# A minibinder for a phage gp6-like head-tail connector protein

The starting design is an 89-residue minibinder that lays its first two helices against a helix near the C-terminus of its target, a phage gp6-like head-tail connector protein.

Starting design: SEEERERREVFGEIFRDAIEAVREKIEEGKPYGYVSGILGYMHKLAKKVPRELQEGFLETLELVARKSEAAREDPSFREALRRIKEILA

Target: MIQEIKDYLRIDDDADMGLEGIIQRGKKYLSRLTGTTLNFEEEDLPQQLLFDYCRYTINNSLEYFETNFATDILMLQLQEGVKACENESEA

The predicted pose of the binder on its target:
């Protein structure tokens, strides 16, 4: 995970910018927004949003993240809601 | 249970936010493709939300239909509109 994010962000120095802390905060933030446990290891919307969360944090732009990704965040919330409803119907 | 009630409330809030987001984007002039995915997920959730939100979803679909020829021509959109009208009938 951390190396994949470094590759995505083009971070190749040895300096630790607190990226692991940023990743954990991003995971908690996105999970709270959806009210679910998300899978960040698949190449899907949760991973993309986590990578962009980290990028915005490192670039000191996090205050714009929700506005700039509002539609993607909402899509994730709805997507997880549909999965929850489908599981209830099958049970 | 209290946990189930709380989940339904959060679910309703998400759906309400989706109504507002779609309406905002369409009023801004964004094309249908920008909101079509959101509308598809809302369609799948529509019978699980309170009636007031179902009515809001119908109004939202009607707004999108007025603003977008692409939506009016999309079979999935037409099905969503037909179905929410059935739910509210």
């Amino acid at each position: 995970m951390i190396q994949e994010i470094k590759d995505y962000l083009r971070i190749d120095d040895d300096a630790d910018m607190g990226l692991e802390g940023i990743i954990q905060r991003g995971k908690k933030y996105l999970s709270r927004l959806t009210g679910t446990t998300l899978n960040f290891e698949e190449e899907d919307l949760p991973q993309q949003l986590l990578f962009d969360y980290c990028r915005y944090t490192i670039n000191n732009s996090l205050e714009y993240f929700e506005t700039n990704f509002a539609t993607d965040i909402l899509m994730l919330q709805l997507q997880e809601g549909v999965k929850a409803c489908e599981n209830e119907s099958e049970a | 249970s209290e946990e189930e009630r709380e989940r339904r409330e959060v679910f309703g809030e998400i759906f309400r936010d989706a109504i507002e987001a779609v309406r905002e984007k369409i009023e801004e002039g964004k094309p249908y493709g920008y909101v079509s995915g959101i509308l598809g997920y809302m369609h799948k959730l529509a019978k699980k939300v309170p009636r007031e939100l179902q009515e809001g979803f119908l109004e939202t679909l009607e707004l999108v239909a007025r603003k977008s020829e692409a939506a009016r021509e999309d079979p999935s959109f037409r099905e969503a509109l037909r179905r929410i009208k059935e739910i509210l009938a």

Binder helix 1 contributes Phe11, Ile14 and Ala18, and helix 2 contributes Ile38, Tyr41, Lys44, Leu45 and Lys48. They cover a largely nonpolar strip from target Thr71 to Cys85. All structures and binding outcomes here are computed, and none has been measured.

Each variant is made from the template, the best design so far, and replaces it only if predicted to bind better. Residues belong to the binder unless marked as the target's.

## Variant 1

Problem: Phenylalanine 11 to tyrosine comes with tyrosine 34 to tryptophan. Phe11 rests against target Gly81 and Cys85; Tyr34, in helix 2, grazes target Thr71. Would this variant bind less well?

Solution: No, it is predicted to bind about as well. Tyr11 keeps only target Cys85, and Trp34 makes no lasting contact.

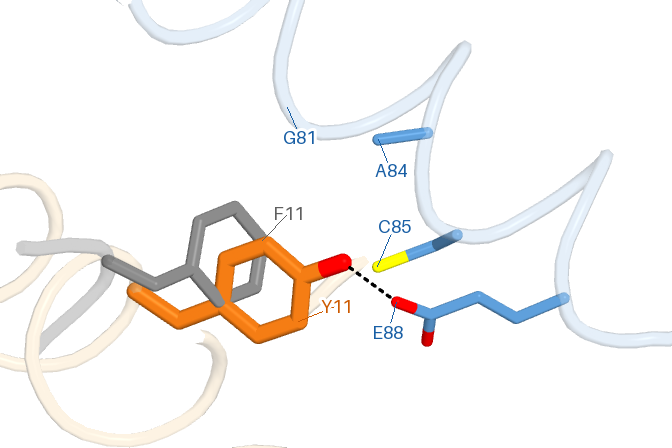
Phenylalanine 11 to tyrosine, with the old side chain gray, the new one orange, and target Gly81, Ala84, Cys85 and Glu88 blue. Throughout, dashed lines are the polar contacts of just the one model drawn; only those that persist from model to model count as bonds in the text.

## Variant 2

Problem: Helix 1 takes alanine 18 to glutamine and lysine 25 to arginine. Ala18 meets target Leu74 and Leu78; Lys25 has no consistent partner. Would you regret ordering this variant?

Solution: Probably; predicted binding gets worse. The binder cannot be placed reliably. Glutamine may be too large and polar beside the leucines, though neither substitution is tested alone.

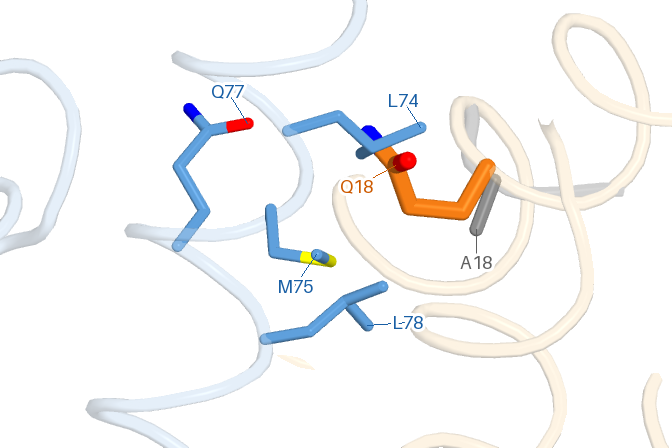
Alanine 18 to glutamine, overlaid on the template's pose, with target Leu74 and Leu78.

## Variant 3

Problem: Phenylalanine 11 to leucine and lysine 48 to leucine change two residues touching target Cys85. Do they loosen the binder's hold?

Solution: No, the modelled hold is about the same. Leu48 keeps that contact, Leu11 only brushes it, and Leu45 loses it. Opposing effects could be cancelling.

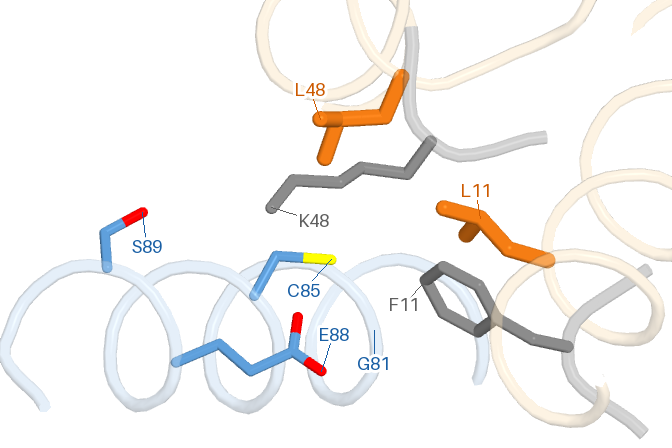
Phenylalanine 11 and lysine 48 to leucine, with target Gly81 and Cys85.

## Variant 4

Problem: Val10, in helix 1, makes no lasting target contact. Is binding lower or higher after valine 10 to phenylalanine?

Solution: Higher, by prediction, and this becomes the template. Phe10 reaches target Thr34 and Gly35, where a helix gives way to a loop, probably burying surface that valine cannot reach.

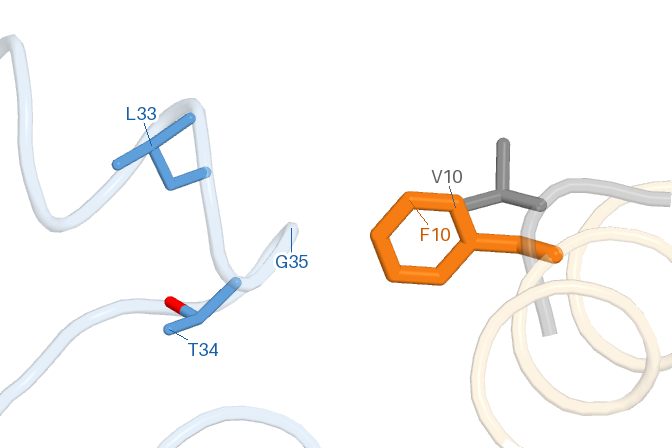
Valine 10 to phenylalanine, with target Leu33, Thr34 and Gly35.

## Variant 5

Problem: Lys48 lies against target Cys85. Would the lysine 48 to phenylalanine variant bind less well?

Solution: No, it is predicted to bind far better and becomes the template. Phe48 covers target Cys85 and Glu86. Glu4 and Arg7 gain contact with target Glu88, and Arg7 also with target Ala84. The broad ring may help seat both helices.

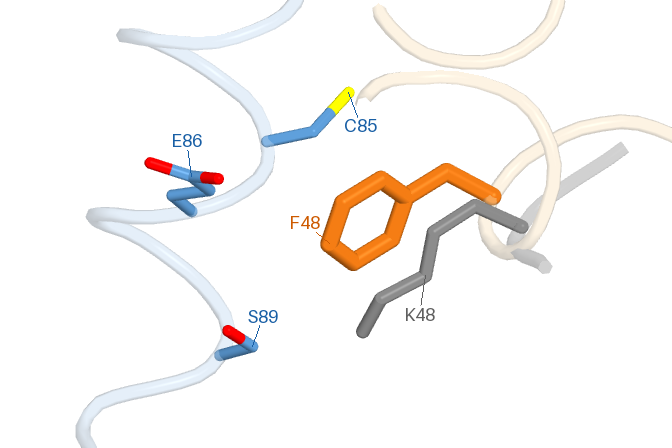
Lysine 48 to phenylalanine, with target Cys85 and Glu86.

## Variant 6

Problem: Phe11 now nestles among target Thr34, Glu80, Gly81 and Ala84. Would you regret ordering phenylalanine 11 to asparagine?

Solution: Probably; computed binding worsens. Asn11 only skims target Gly81 and Cys85, and Glu4, Arg7 and Arg8 lose contacts with target Glu88. The small amide likely leaves the ring's space unfilled.

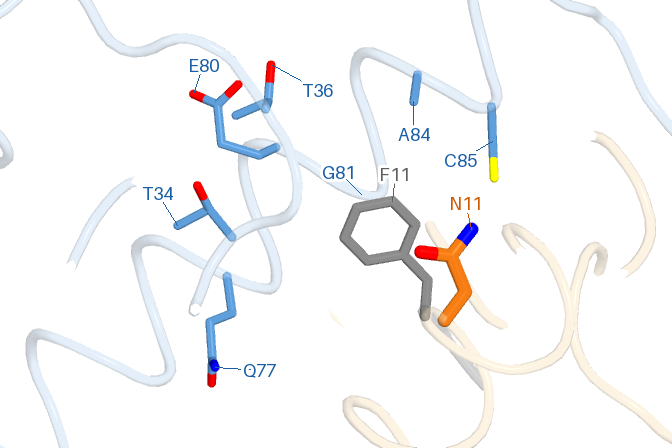
Phenylalanine 11 to asparagine, with target Thr34, Gly81 and Cys85.

## Variant 7

Problem: Tyrosine 34 to glutamate accompanies phenylalanine 48 to methionine. Tyr34 grazes target Thr71; Phe48 covers target Cys85 and Glu86. Is the hold reduced?

Solution: Yes, the predicted hold is greatly reduced. Glu34 finds no stable partner, Met48 keeps only target Cys85, and Glu4 and Arg7 lose target Glu88. Removing the Phe48 ring plausibly contributes, but the substitutions are not separated.

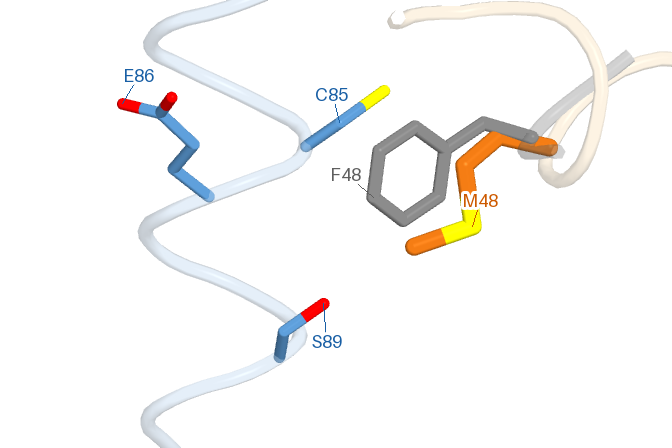
Phenylalanine 48 to methionine, with target Cys85 and Glu86.

## Variant 8

Problem: Ile14 touches target Gln77 and Leu78; Ile38 touches target Thr71, Leu74 and Met75. Is binding lower or higher after isoleucine 14 to leucine and isoleucine 38 to glutamate?

Solution: Far lower, by prediction, and no dependable binding arrangement emerges. Burying a charge against nonpolar residues is a likely cause, although Leu14 may contribute.

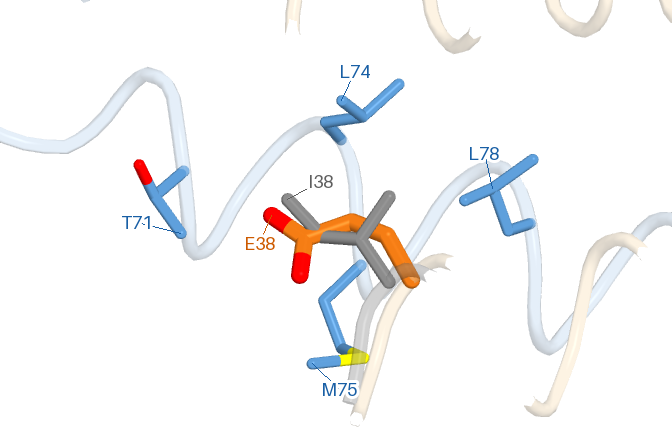
Isoleucine 38 to glutamate, with target Thr71, Leu74 and Met75.

## Variant 9

Problem: Phenylalanine 48 to asparagine replaces the ring over target Cys85 and Glu86. Would this variant bind less well?

Solution: Yes, it is expected to bind far less well. Asn48 reaches only target Cys85, which Leu45 no longer contacts. A short polar group apparently cannot supply the ring's packing surface.

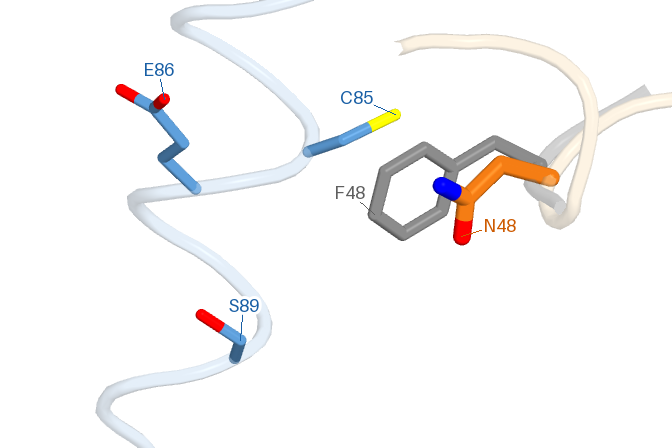
Phenylalanine 48 to asparagine, with target Cys85 and Glu86.

## Variant 10

Problem: Arg8, in helix 1, forms a salt bridge with target Glu88. Would you regret ordering arginine 8 to glutamate?

Solution: Probably; predicted binding gets much worse. The bridge disappears, and Arg7 loses target Ala84. The reversed charge likely turns attraction into repulsion.

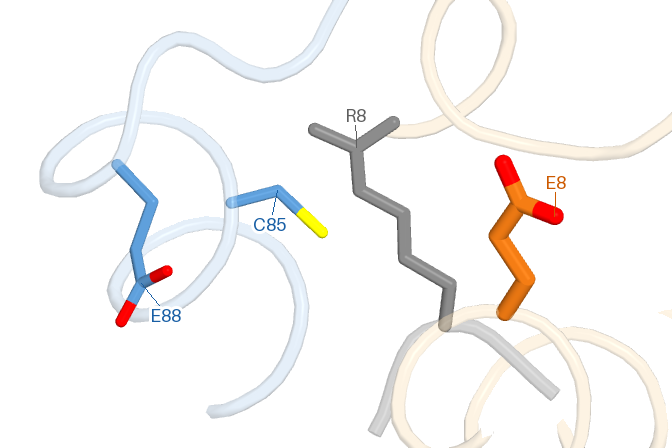
Arginine 8 to glutamate, with target Cys85 and Glu88.

## Variant 11

Problem: Met42, in helix 2, leans on target Leu78. Does methionine 42 to leucine weaken the hold?

Solution: Yes, the computed hold weakens. Leu42 touches the same residue, so the contacts do not explain the loss.

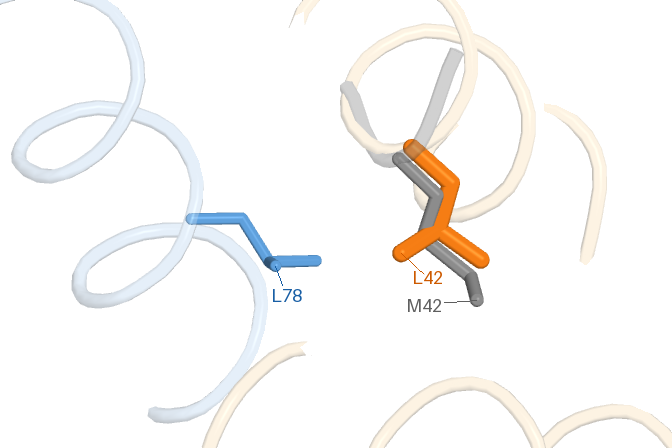
Methionine 42 to leucine, with target Leu78.

## Variant 12

Problem: Phe11 contacts target Thr34, Glu80, Gly81 and Ala84. Is binding lower or higher after phenylalanine 11 to glutamine?

Solution: Lower, as modelled. Gln11 merely brushes target Gly81, Ala84 and Cys85. Leu45 gains target Leu78, but Glu4, Arg7 and Phe48 lose contacts. Even this longer amide seems a poor replacement for the ring.

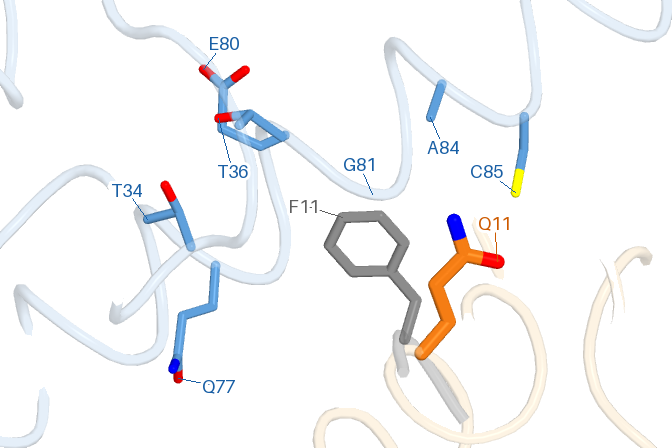
Phenylalanine 11 to glutamine, with target Gly81, Ala84 and Cys85.

## Variant 13

Problem: Lys44 rests on target Val82. Would the lysine 44 to isoleucine variant bind less well?

Solution: Yes, far less well in the prediction. Ile44 keeps that contact, but Arg7 loses packing against target Glu88, and Phe48 against target Glu86. Perhaps branching shifts the helices, or the positive charge matters near this acidic stretch.

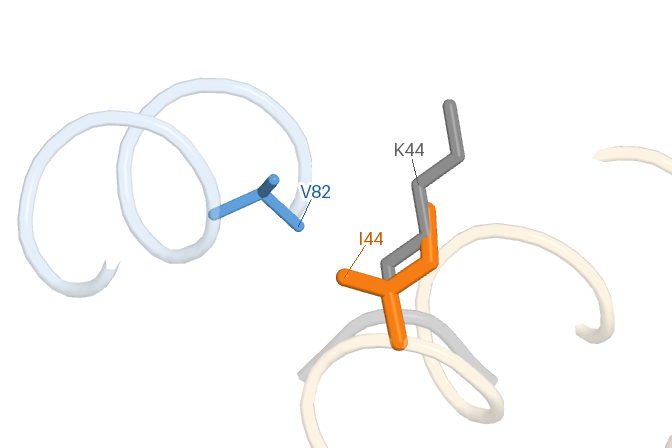
Lysine 44 to isoleucine, with target Val82.

## Variant 14

Problem: Ala21, in helix 1, just reaches target Leu74. Would you regret ordering alanine 21 to serine?

Solution: Not really; predicted binding is essentially unchanged. Ser21 makes the same glancing contact, suggesting a tolerant edge position.

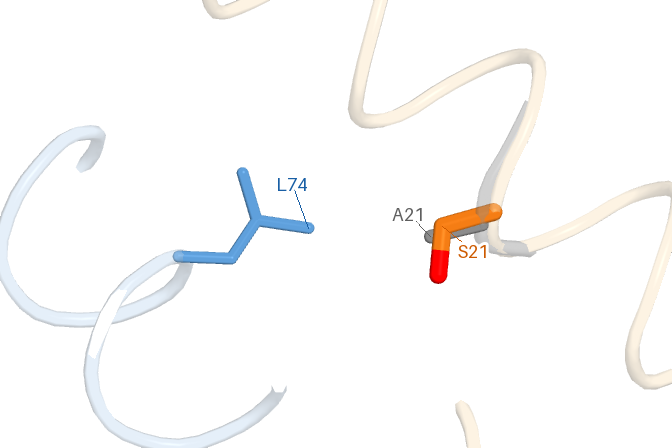
Alanine 21 to serine, with target Leu74.

## Variant 15

Problem: Helix 1 takes glutamate 4 to arginine and phenylalanine 11 to tyrosine. Glu4 lies against the like-charged target Glu88; Phe11 meets target Thr34, Glu80, Gly81 and Ala84. Is the hold reduced?

Solution: No, the predicted hold becomes firmer, making this the template. Arg4 forms a salt bridge with target Glu88, Tyr11 hydrogen-bonds to the backbone of target Thr34 while keeping the other partners, and Arg7 gains target Cys85. Relieved repulsion and the new hydrogen bond may both help; neither is isolated.

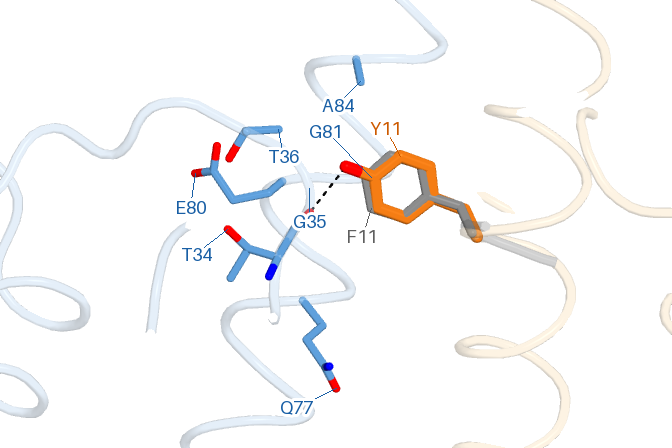
Phenylalanine 11 to tyrosine, with target Thr34, Glu80, Gly81 and Ala84.

## Variant 16

Problem: Arg7 and Arg8 form salt bridges with target Glu88, and Arg7 also touches target Ala84 and Cys85. Is binding lower or higher after arginine 7 to leucine and arginine 8 to tyrosine?

Solution: Neither; computed binding is essentially the same. Leu7 preserves the packing, Tyr8 and Tyr11 meet target Cys85, Phe48 reaches target Ser89, and Arg4 hydrogen-bonds to the backbone of target Glu88. These gains may offset the lost bridges.

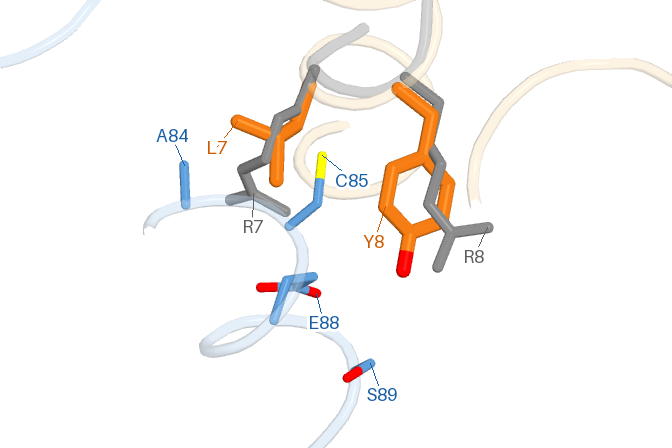
Arginine 7 to leucine and arginine 8 to tyrosine, with target Ala84, Cys85 and Glu88.

## Variant 17

Problem: Phe48 still spans target Cys85 and Glu86. Would the phenylalanine 48 to serine variant bind less well?

Solution: Yes, weaker binding is predicted. Ser48 retains only target Cys85, and Arg7 loses its packing, again suggesting that the ring steadies neighbouring contacts.

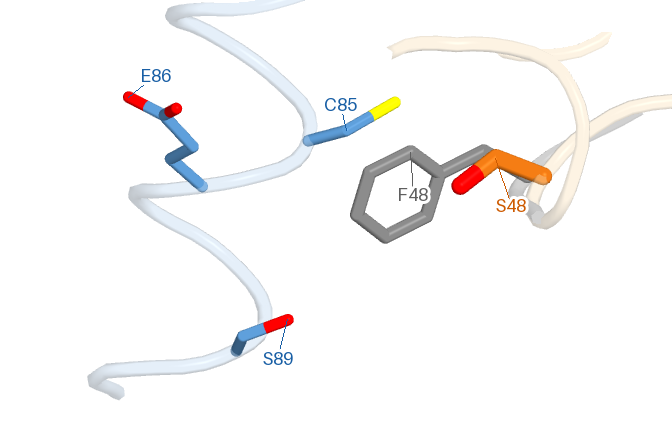
Phenylalanine 48 to serine, with target Cys85 and Glu86.

## Variant 18

Problem: Gly37, in helix 2, lightly touches target Met75. Would you regret ordering glycine 37 to methionine?

Solution: Not really; expected binding stays about level. Met37 settles against target Met75, but restraining a flexible side chain may cancel the benefit.

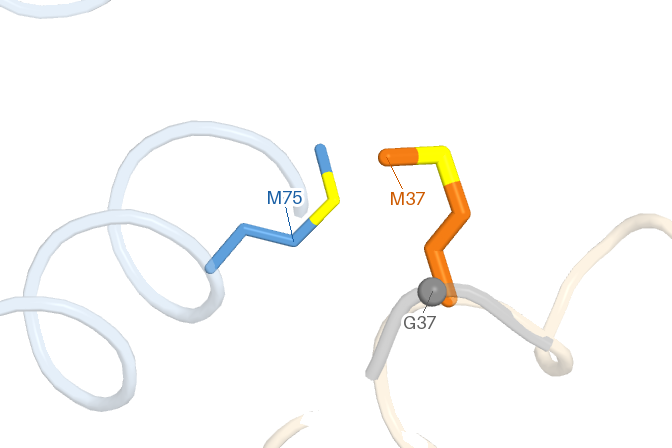
Glycine 37 to methionine, with target Met75.

## Variant 19

Problem: Ala21 skims target Leu74. Does alanine 21 to tyrosine loosen the hold?

Solution: No, the modelled hold is essentially unaffected. Tyr21 contacts target Ala70, Thr71 and Leu74 and hydrogen-bonds to that threonine, which Ile38 also meets. The contacts do not explain the lack of gain.

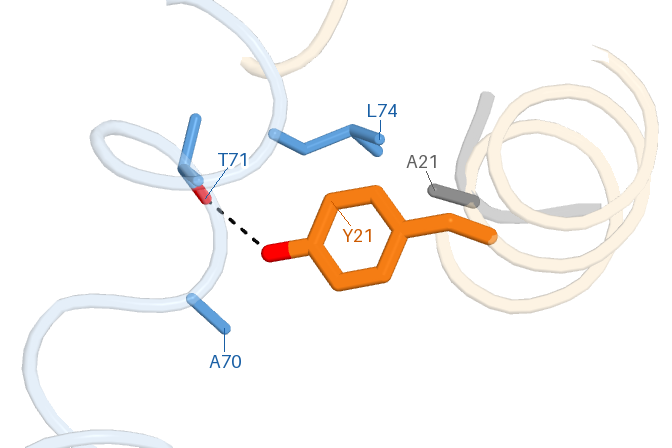
Alanine 21 to tyrosine, with target Ala70, Thr71 and Leu74.

## What this target wants

The best design is variant 15, predicted to bind far better than the start, with a confidently modelled interface. It carries glutamate 4 to arginine, valine 10 to phenylalanine, phenylalanine 11 to tyrosine and lysine 48 to phenylalanine.

Final design: SEERRERREFYGEIFRDAIEAVREKIEEGKPYGYVSGILGYMHKLAKFVPRELQEGFLETLELVARKSEAAREDPSFREALRRIKEILA

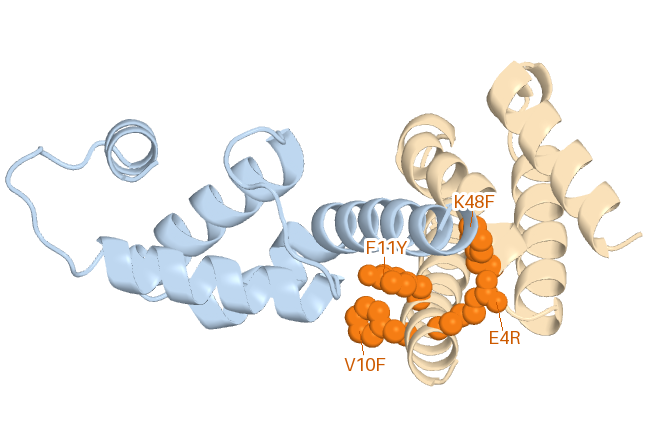
The final complex, with the target pale blue, the binder pale orange, and side chains that differ from the start as orange spheres.

The predictions favor aromatic rings at three positions: Phe48 over target Cys85 and Glu86, Phe10 beside target Thr34 and Gly35, and tyrosine or phenylalanine at 11 over target Gly81 and Ala84. They also favor positive charge near target Glu88, supplied by Arg4, Arg7 and Arg8, although Leu7 with Tyr8 serves about as well when Arg4 is present.

Ile14, Ala18, Tyr41, Met42, Lys44 and Leu45 carry the central packing along target Leu74 to Cys85, largely through nonpolar surface. Extra bulk at 21 or 37 brings no predicted gain.

The predictions argue against small polar residues at 48, amides at 11, glutamate at 8, leucine at 42 and isoleucine at 44. Glutamine at 18, glutamate at 38 and methionine at 48 also look best avoided, though each appears only alongside another substitution.